User: The target is a probable bacterial nicotinate-nucleotide pyrophosphorylase (carboxylating).

Target sequence: MRELADKEILEIIRRALDEDIGAGDITTEALFPKPKIIQAVIIAGGEGVLSGISVAMAAFVMRDSKIKFMPLVADGEWVEPEKQIAYIEGDPNAILTAERTALNFLSHLSGIATLTEQFVEAVKPHKVKIMDTRKTAPGLRILEKYAVGVGGGANHRLGLHDQILIKDNHLAALGYDWEAVARAIEASRGKKIKVEVEVQDIDQFKHVIGLNPDIIMLDNMSLKEIKAAVALRRDEGHYGLQLEASGGINLKNVKRTAATGVDMISVGALTHSAKAIDFSLEIVR

Starting minibinder: MTEKELIVSQRNFFLDTVYSAFKRSKRNGYDDFDFLDYTIKDEDDFREFAKKVKENTKKLLKEYE

Computed backbone of the complex, before any changes:
Amino acid sequence: MRELADKEILEIIRRALDEDIGAGDITTEALFPKPKIIQAVIIAGGEGVLSGISVAMAAFVMRDSKIKFMPLVADGEWVEPEKQIAYIEGDPNAILTAERTALNFLSHLSGIATLTEQFVEAVKPHKVKIMDTRKTAPGLRILEKYAVGVGGGANHRLGLHDQILIKDNHLAALGYDWEAVARAIEASRGKKIKVEVEVQDIDQFKHVIGLNPDIIMLDNMSLKEIKAAVALRRDEGHYGLQLEASGGINLKNVKRTAATGVDMISVGALTHSAKAIDFSLEIVR
Amino acid sequence: MTEKELIVSQRNFFLDTVYSAFKRSKRNGYDDFDFLDYTIKDEDDFREFAKKVKENTKKLLKEYE
């Protein structure tokens, strides 16, 4: 069971601080050898959905517990250029030293939330979920999946331990032994674990639909093939089966994909290709 | 802010954000909201999710005395 407040999230932030600071911020230490209190504000440099304000706060507070951090905008809110995001007060040896790390998290996570929001809006009025994938930056997955949720998306399985997804490489290694696949699906039902099977064409779909998985992922299939899969589900009465479209999805084609009648669309780009939203920290007094 | 106060603050931000995202999901007409390794279908599911988050926070706070 995972959450942003758990020990792993704090370790992610600590590692990022250690990467940037190393043995010390020699510039700030040289310029501010005596205790001092300054005031700063974080300002948006672009527009989008804010994500990561609590992560940014943690980066500052972890440098100096005396830091006062006052959020002015909540995660999930829309920001525009020049919007004031947070007010910070404290020693420059904490504020300036943690600045880049805090802003990096905010920029990265807000970029993911913003791109996710664009996909969610693009598929309206269709009732299809925009899903993330495991194509995440190494070590940042839980934060990136959080940002997808902030942007209005839904999370696919957290990792290999979470749900069964039988992929093409698994099928190839089995020699496409559909009886072995059927046995694995039945064994998983005894454990109350959802099973998803990935197919790459309509012929594989026809084999797999009869095995009664919970979800079939339609991987890199054409719109024509996706529509055929949806029609086959309806015509054969598989009303509990969920269909997920995956592969090659972008903002130009996502609405047409949503219109096919699939229940979910997974988009790797949400977490591997989102543009960061720019933020700056400005000294006030 | 002490480290204990930071942990509690982080939990509160997290729960507020997840609740807002869940409510947005319902307004958009979805039957459930898949978040991390949870599926939140209704207010009762959110309440159970929040209970487990608070339990994990209590465990973490014990490591800081």

Advisor: The structures are computed, and each verdict on binding reflects a predicted interface score, not a measurement.

User: What does F35H+Y64F do to the binder?

Advisor: It ranks far worse than the starting design, which remains the baseline. Binder F35, on the first strand, rests against target Y146 and G149, while binder Y64, on the second helix, only grazes target L10. The variant has no reliably predicted placement. A more polar ring at 35 may be costly, but neither mutation is tested alone.

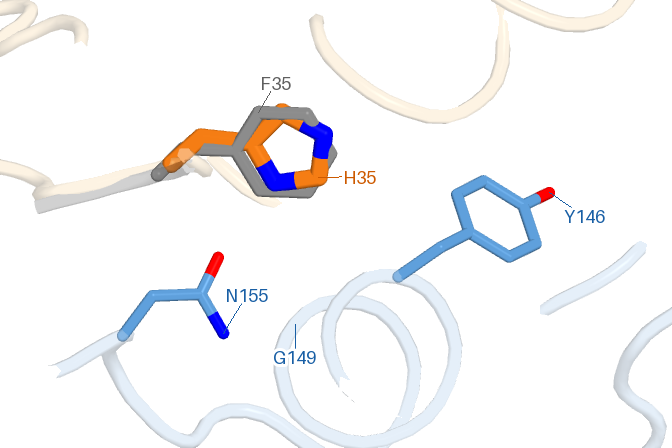
F35H beside target Y146, G149 and N155, with the old side chain gray, the new one orange and target residues blue. Here and below, any dashes link polar atoms that lie close in one sampled model; only those that persist from model to model count as bonds in the text.

User: How about M1F+Q10N?

Advisor: This variant is predicted to bind more weakly and is dropped. At the binder's tip, F1 keeps the contact with target V61 and the backbone hydrogen bond to S65, and adds M57. In the first helix, binder Q10 touches target A5 and S54 and hydrogen-bonds to the S54 backbone, whereas the shorter N10 hardly reaches the surface. That lost reach is a possible cause.

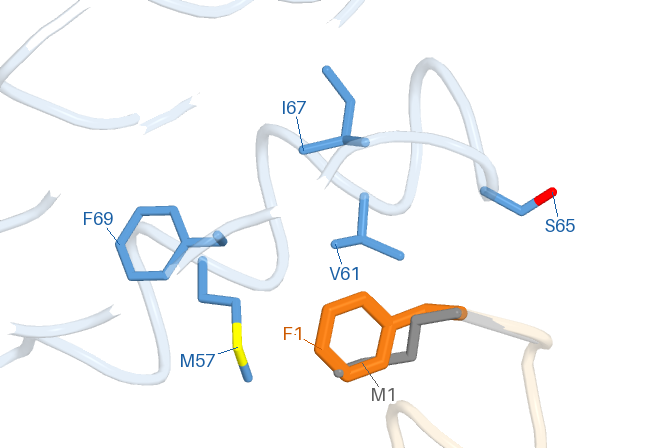
M1F near target M57, V61 and S65.

User: And F35N+L36T?

Advisor: It is inferior by the score, so the baseline stands. Binder N35 gives up target Y146 and G149 for the target's M1. In the adjoining loop, binder T36 still hydrogen-bonds to target N155 but lacks leucine's contacts with I142 and L158. Other contacts shift too, with binder F14 leaving target Y146. Reduced nonpolar packing plausibly contributes, through either mutation or both.

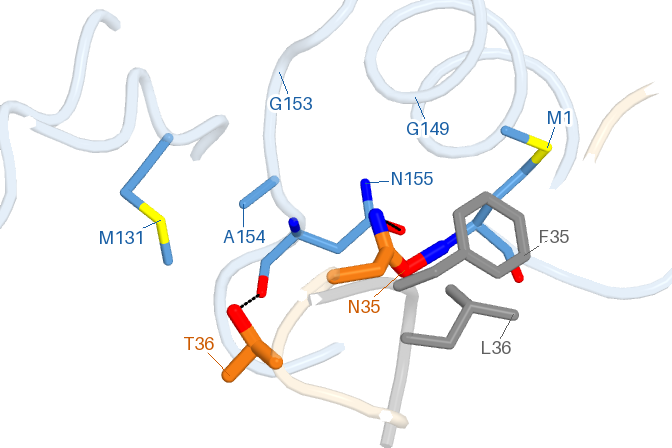
F35N+L36T near target M1, G149 and N155, with the old binder laid onto the new pose.

User: What happens with R11N+F35Y?

Advisor: Predicted binding is much weaker, and both mutations are discarded. Binder N11, in the first helix, trades a faint touch on target A5 for a hydrogen bond to D6. Binder Y35 keeps target Y146 but loses G149, and binder E3 gains a salt bridge to target R14. These modest changes do not explain so large a drop.

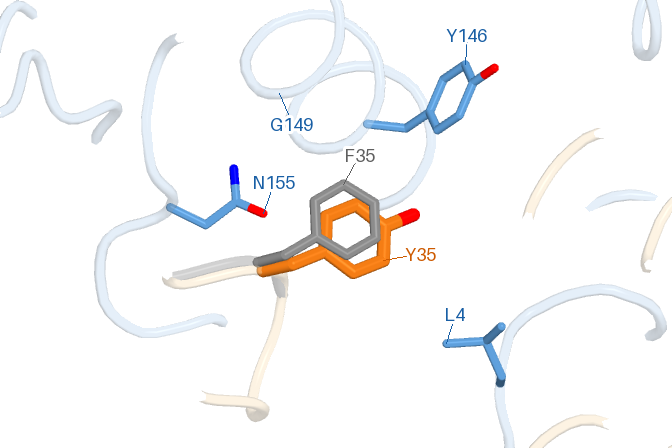
F35Y among target L4, Y146, G149 and N155.

User: What about D34H alone?

Advisor: It ranks far worse and is not kept. Binder D34, on the first strand, forms a salt bridge with target K129 and pairs backbone to backbone with N155. With histidine, the binder cannot be placed with confidence. A bulky ring without the negative charge may suit this spot poorly.

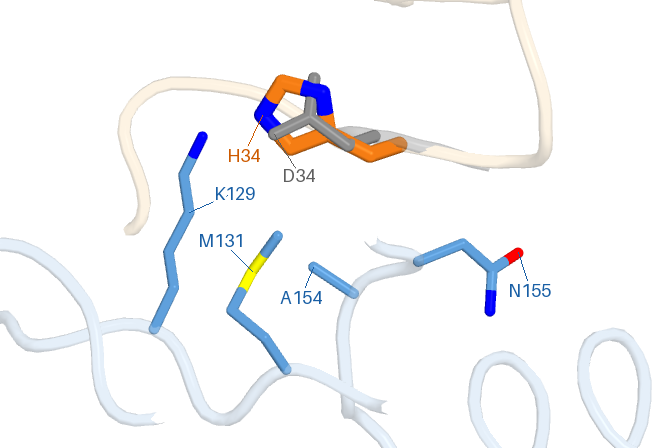
D34H near target K129 and N155, with the variant laid onto the earlier design's pose.

User: And D34N?

Advisor: This one ranks worse, so D34 stays. Binder N34 preserves the backbone pairing with target N155, but the salt bridge to K129 becomes a hydrogen bond. Since asparagine has nearly the shape of aspartate, the charge appears to help in this baseline.

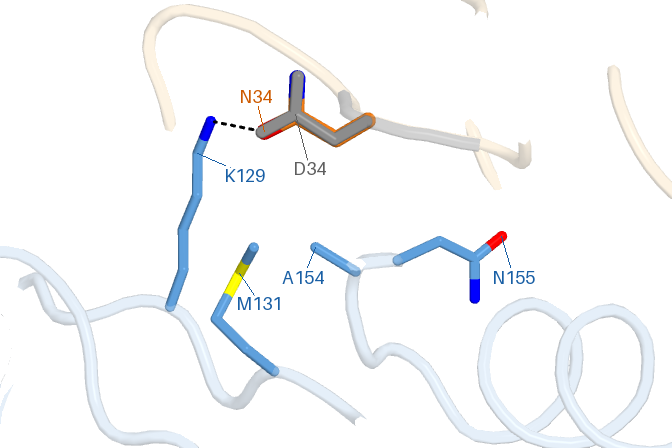
D34N beside target K129, A154 and N155.

User: How does D32Q fare?

Advisor: By the score it is far inferior, leaving the baseline unchanged. Binder D32, in the loop before the strand, holds target K129 through both a backbone hydrogen bond and a salt bridge. The variant yields no dependable pose, which suggests that a short, acidic side chain helps anchor this loop.

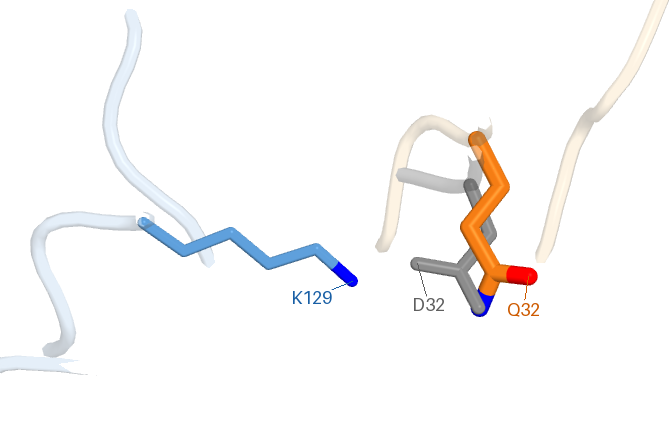
D32Q next to target K129.

User: What does A21M do?

Advisor: It is predicted to bind more tightly and becomes the baseline. Binder A21, in the first helix, only brushes target G149, while M21 lies against Y146, G149 and V150. The longer nonpolar side chain seems to fill unused space, outweighing losses that include hydrogen bonds from binder R24 to target G151 and from binder N28 to target K124.

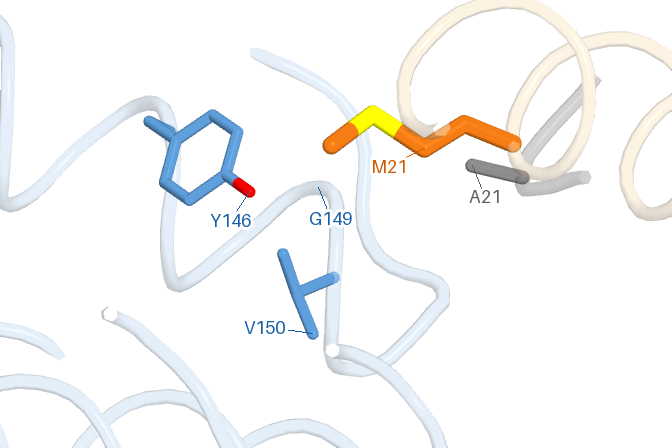
A21M with target Y146, G149 and V150.

User: And Q10M on that baseline?

Advisor: The variant ranks better, so Q10M is carried forward with A21M. Binder Q10 hydrogen-bonds to target S54, whereas M10 settles against target L10 and A58. Methionine has about the reach of glutamine, and its nonpolar character probably matches those neighbors better. The earlier asparagine offers neither property.

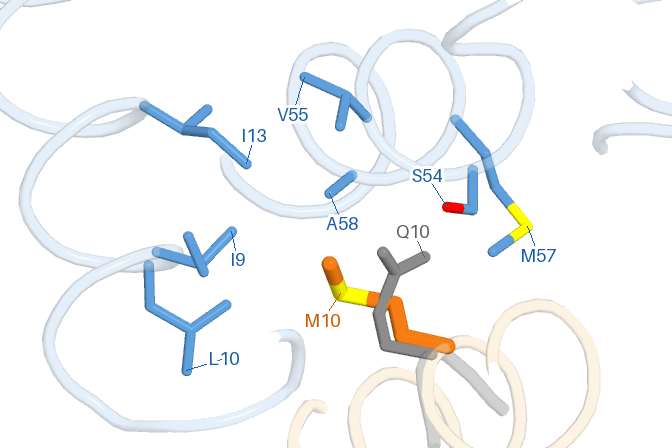
Q10M among target L10, S54 and A58.

User: What comes of L36M?

Advisor: Predicted binding is essentially unchanged, and L36 stays. In this baseline's model, binder L36 contributes only a backbone hydrogen bond to target N155. M36 retains it and adds packing against target I142, K145, Y146 and L158. The contacts do not explain why this brings no gain.

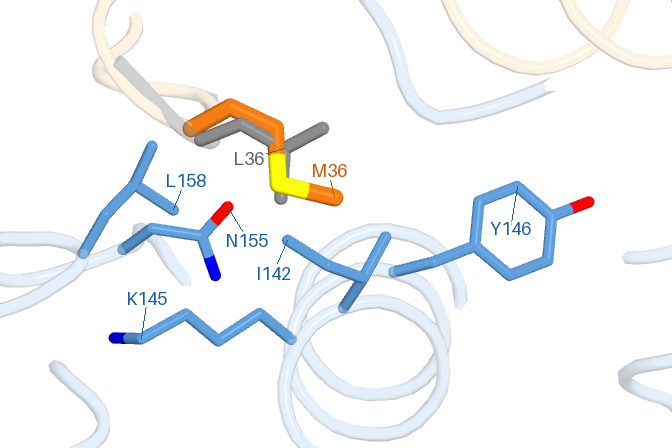
L36M near target I142, K145, Y146 and L158.

User: How about M1T+D34I?

Advisor: It ranks about level with the baseline and is not adopted. Binder T1 keeps methionine's contacts with target V61 and S65. Binder I34 retains the backbone bond to target N155 and leans on K129 in place of the salt bridge, while binder D32 loses its backbone bond to that lysine. The charge at 34 looks dispensable here, though packing or the accompanying mutation may compensate.

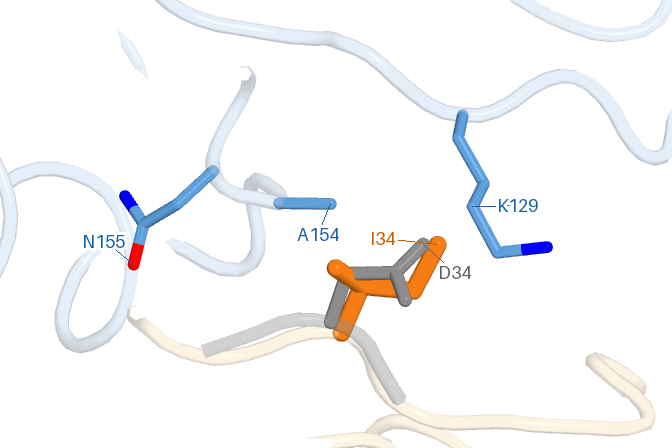
D34I beside target K129, A154 and N155.

User: What about Y30W+D37G?

Advisor: This pair is superior by the score, and both loop mutations join the baseline. Binder Y30 lies along target K127, V128 and K129 and hydrogen-bonds to the V128 backbone. W30 bonds to the K127 backbone instead and spreads its larger ring over K129, G153 and A154. Binder G37 gives up aspartate's contacts with target M1 and R2 and just skims D162, while binder F33 gains target A154. Broader aromatic packing or a more flexible loop could be responsible, but the effects cannot be separated.

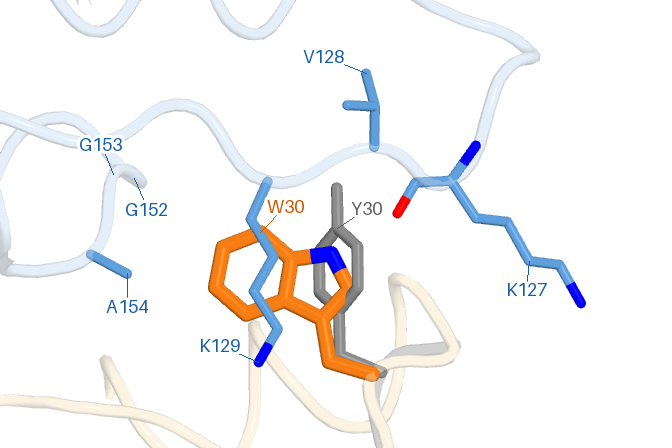
Y30W among target K127, K129, G153 and A154.

User: What does D34N do in this background?

Advisor: It ranks about the same, and D34 is retained. Binder D34 now forms salt bridges with target K129 and K194; N34 replaces them with a hydrogen bond to K129 and keeps the backbone pairing with N155. The same mutation hurts the starting design, so the intervening changes may make the interface less dependent on this charge.

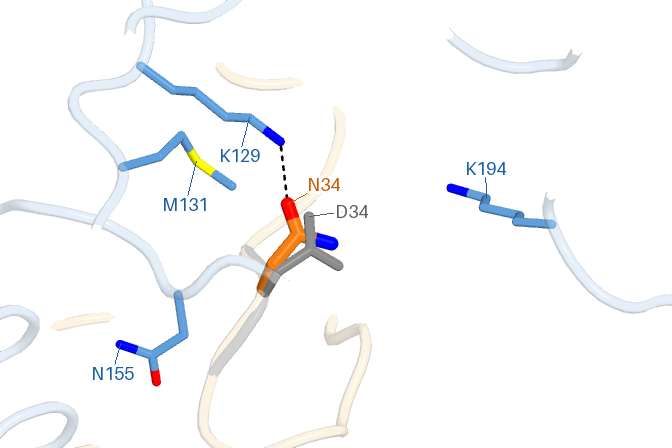
D34N near target K129, N155 and K194.

User: And E3L+R24Q?

Advisor: The score shows no real difference, so the baseline holds. Both mutations lie in the first helix. Binder L3 loses glutamate's salt bridge to target R14 and finds no lasting contact. Binder Q24 loses arginine's salt bridge to target E117 and scarcely meets G152. These charge pairs apparently add little, perhaps because water competes for them.

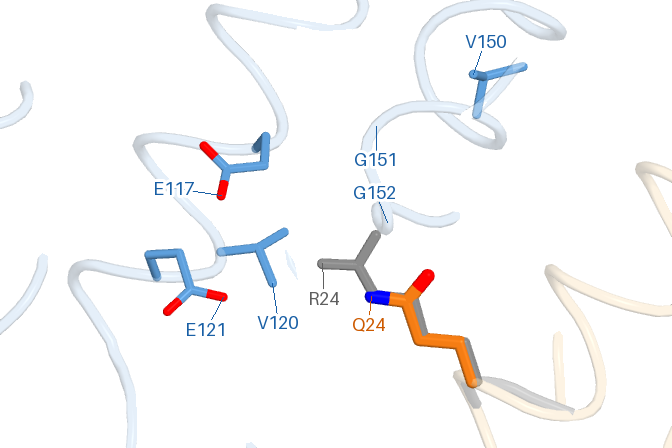
R24Q near target E117, E121 and G152.

User: Which design is best overall, and what does this target want from a binder?

Advisor: The best carries Q10M+A21M+Y30W+D37G. It is predicted to bind far more tightly than the start, with a confidently modelled interface.

Final sequence: MTEKELIVSMRNFFLDTVYSMFKRSKRNGWDDFDFLGYTIKDEDDFREFAKKVKENTKKLLKEYE

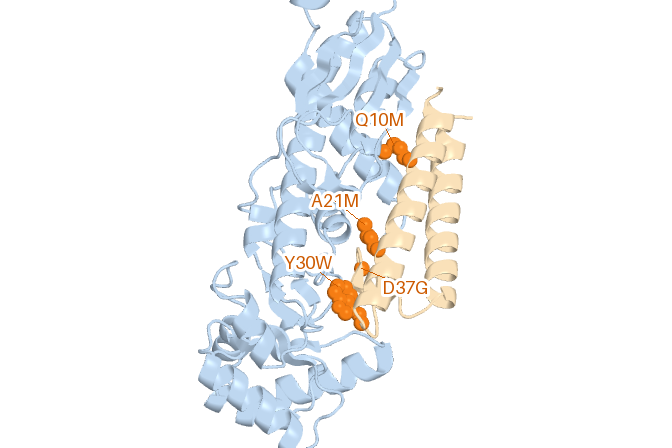
The whole final complex, with the target pale blue, the binder pale orange and side chains that differ from the start as orange spheres.

The predictions favor long nonpolar side chains on the binder's first helix: M10 against target L10 and A58, and M21 against target Y146, G149 and V150. Each is supported by a single mutation. Binder L6, F13, F14 and T17 extend that face, and the second helix meets target E3, D6 and K7, though these contacts are untested.

Along the binder's loop and strand, the predictions favor W30 together with G37, an aspartate at 32 for target K129, and backbone hydrogen bonds from 34 and 36 to target N155. Phenylalanine is the safest choice at 35, against target Y146, although every replacement comes with a second mutation. Leucine and methionine serve equally at 36.

They disfavor D32Q, D34H, and the pairs that put short polar residues at 10 or 36 or more polar ones at 35. Aspartate at 34 helps the starting design but appears replaceable later, and the salt bridges from binder positions 3 and 24 can be lost together with little change in predicted binding.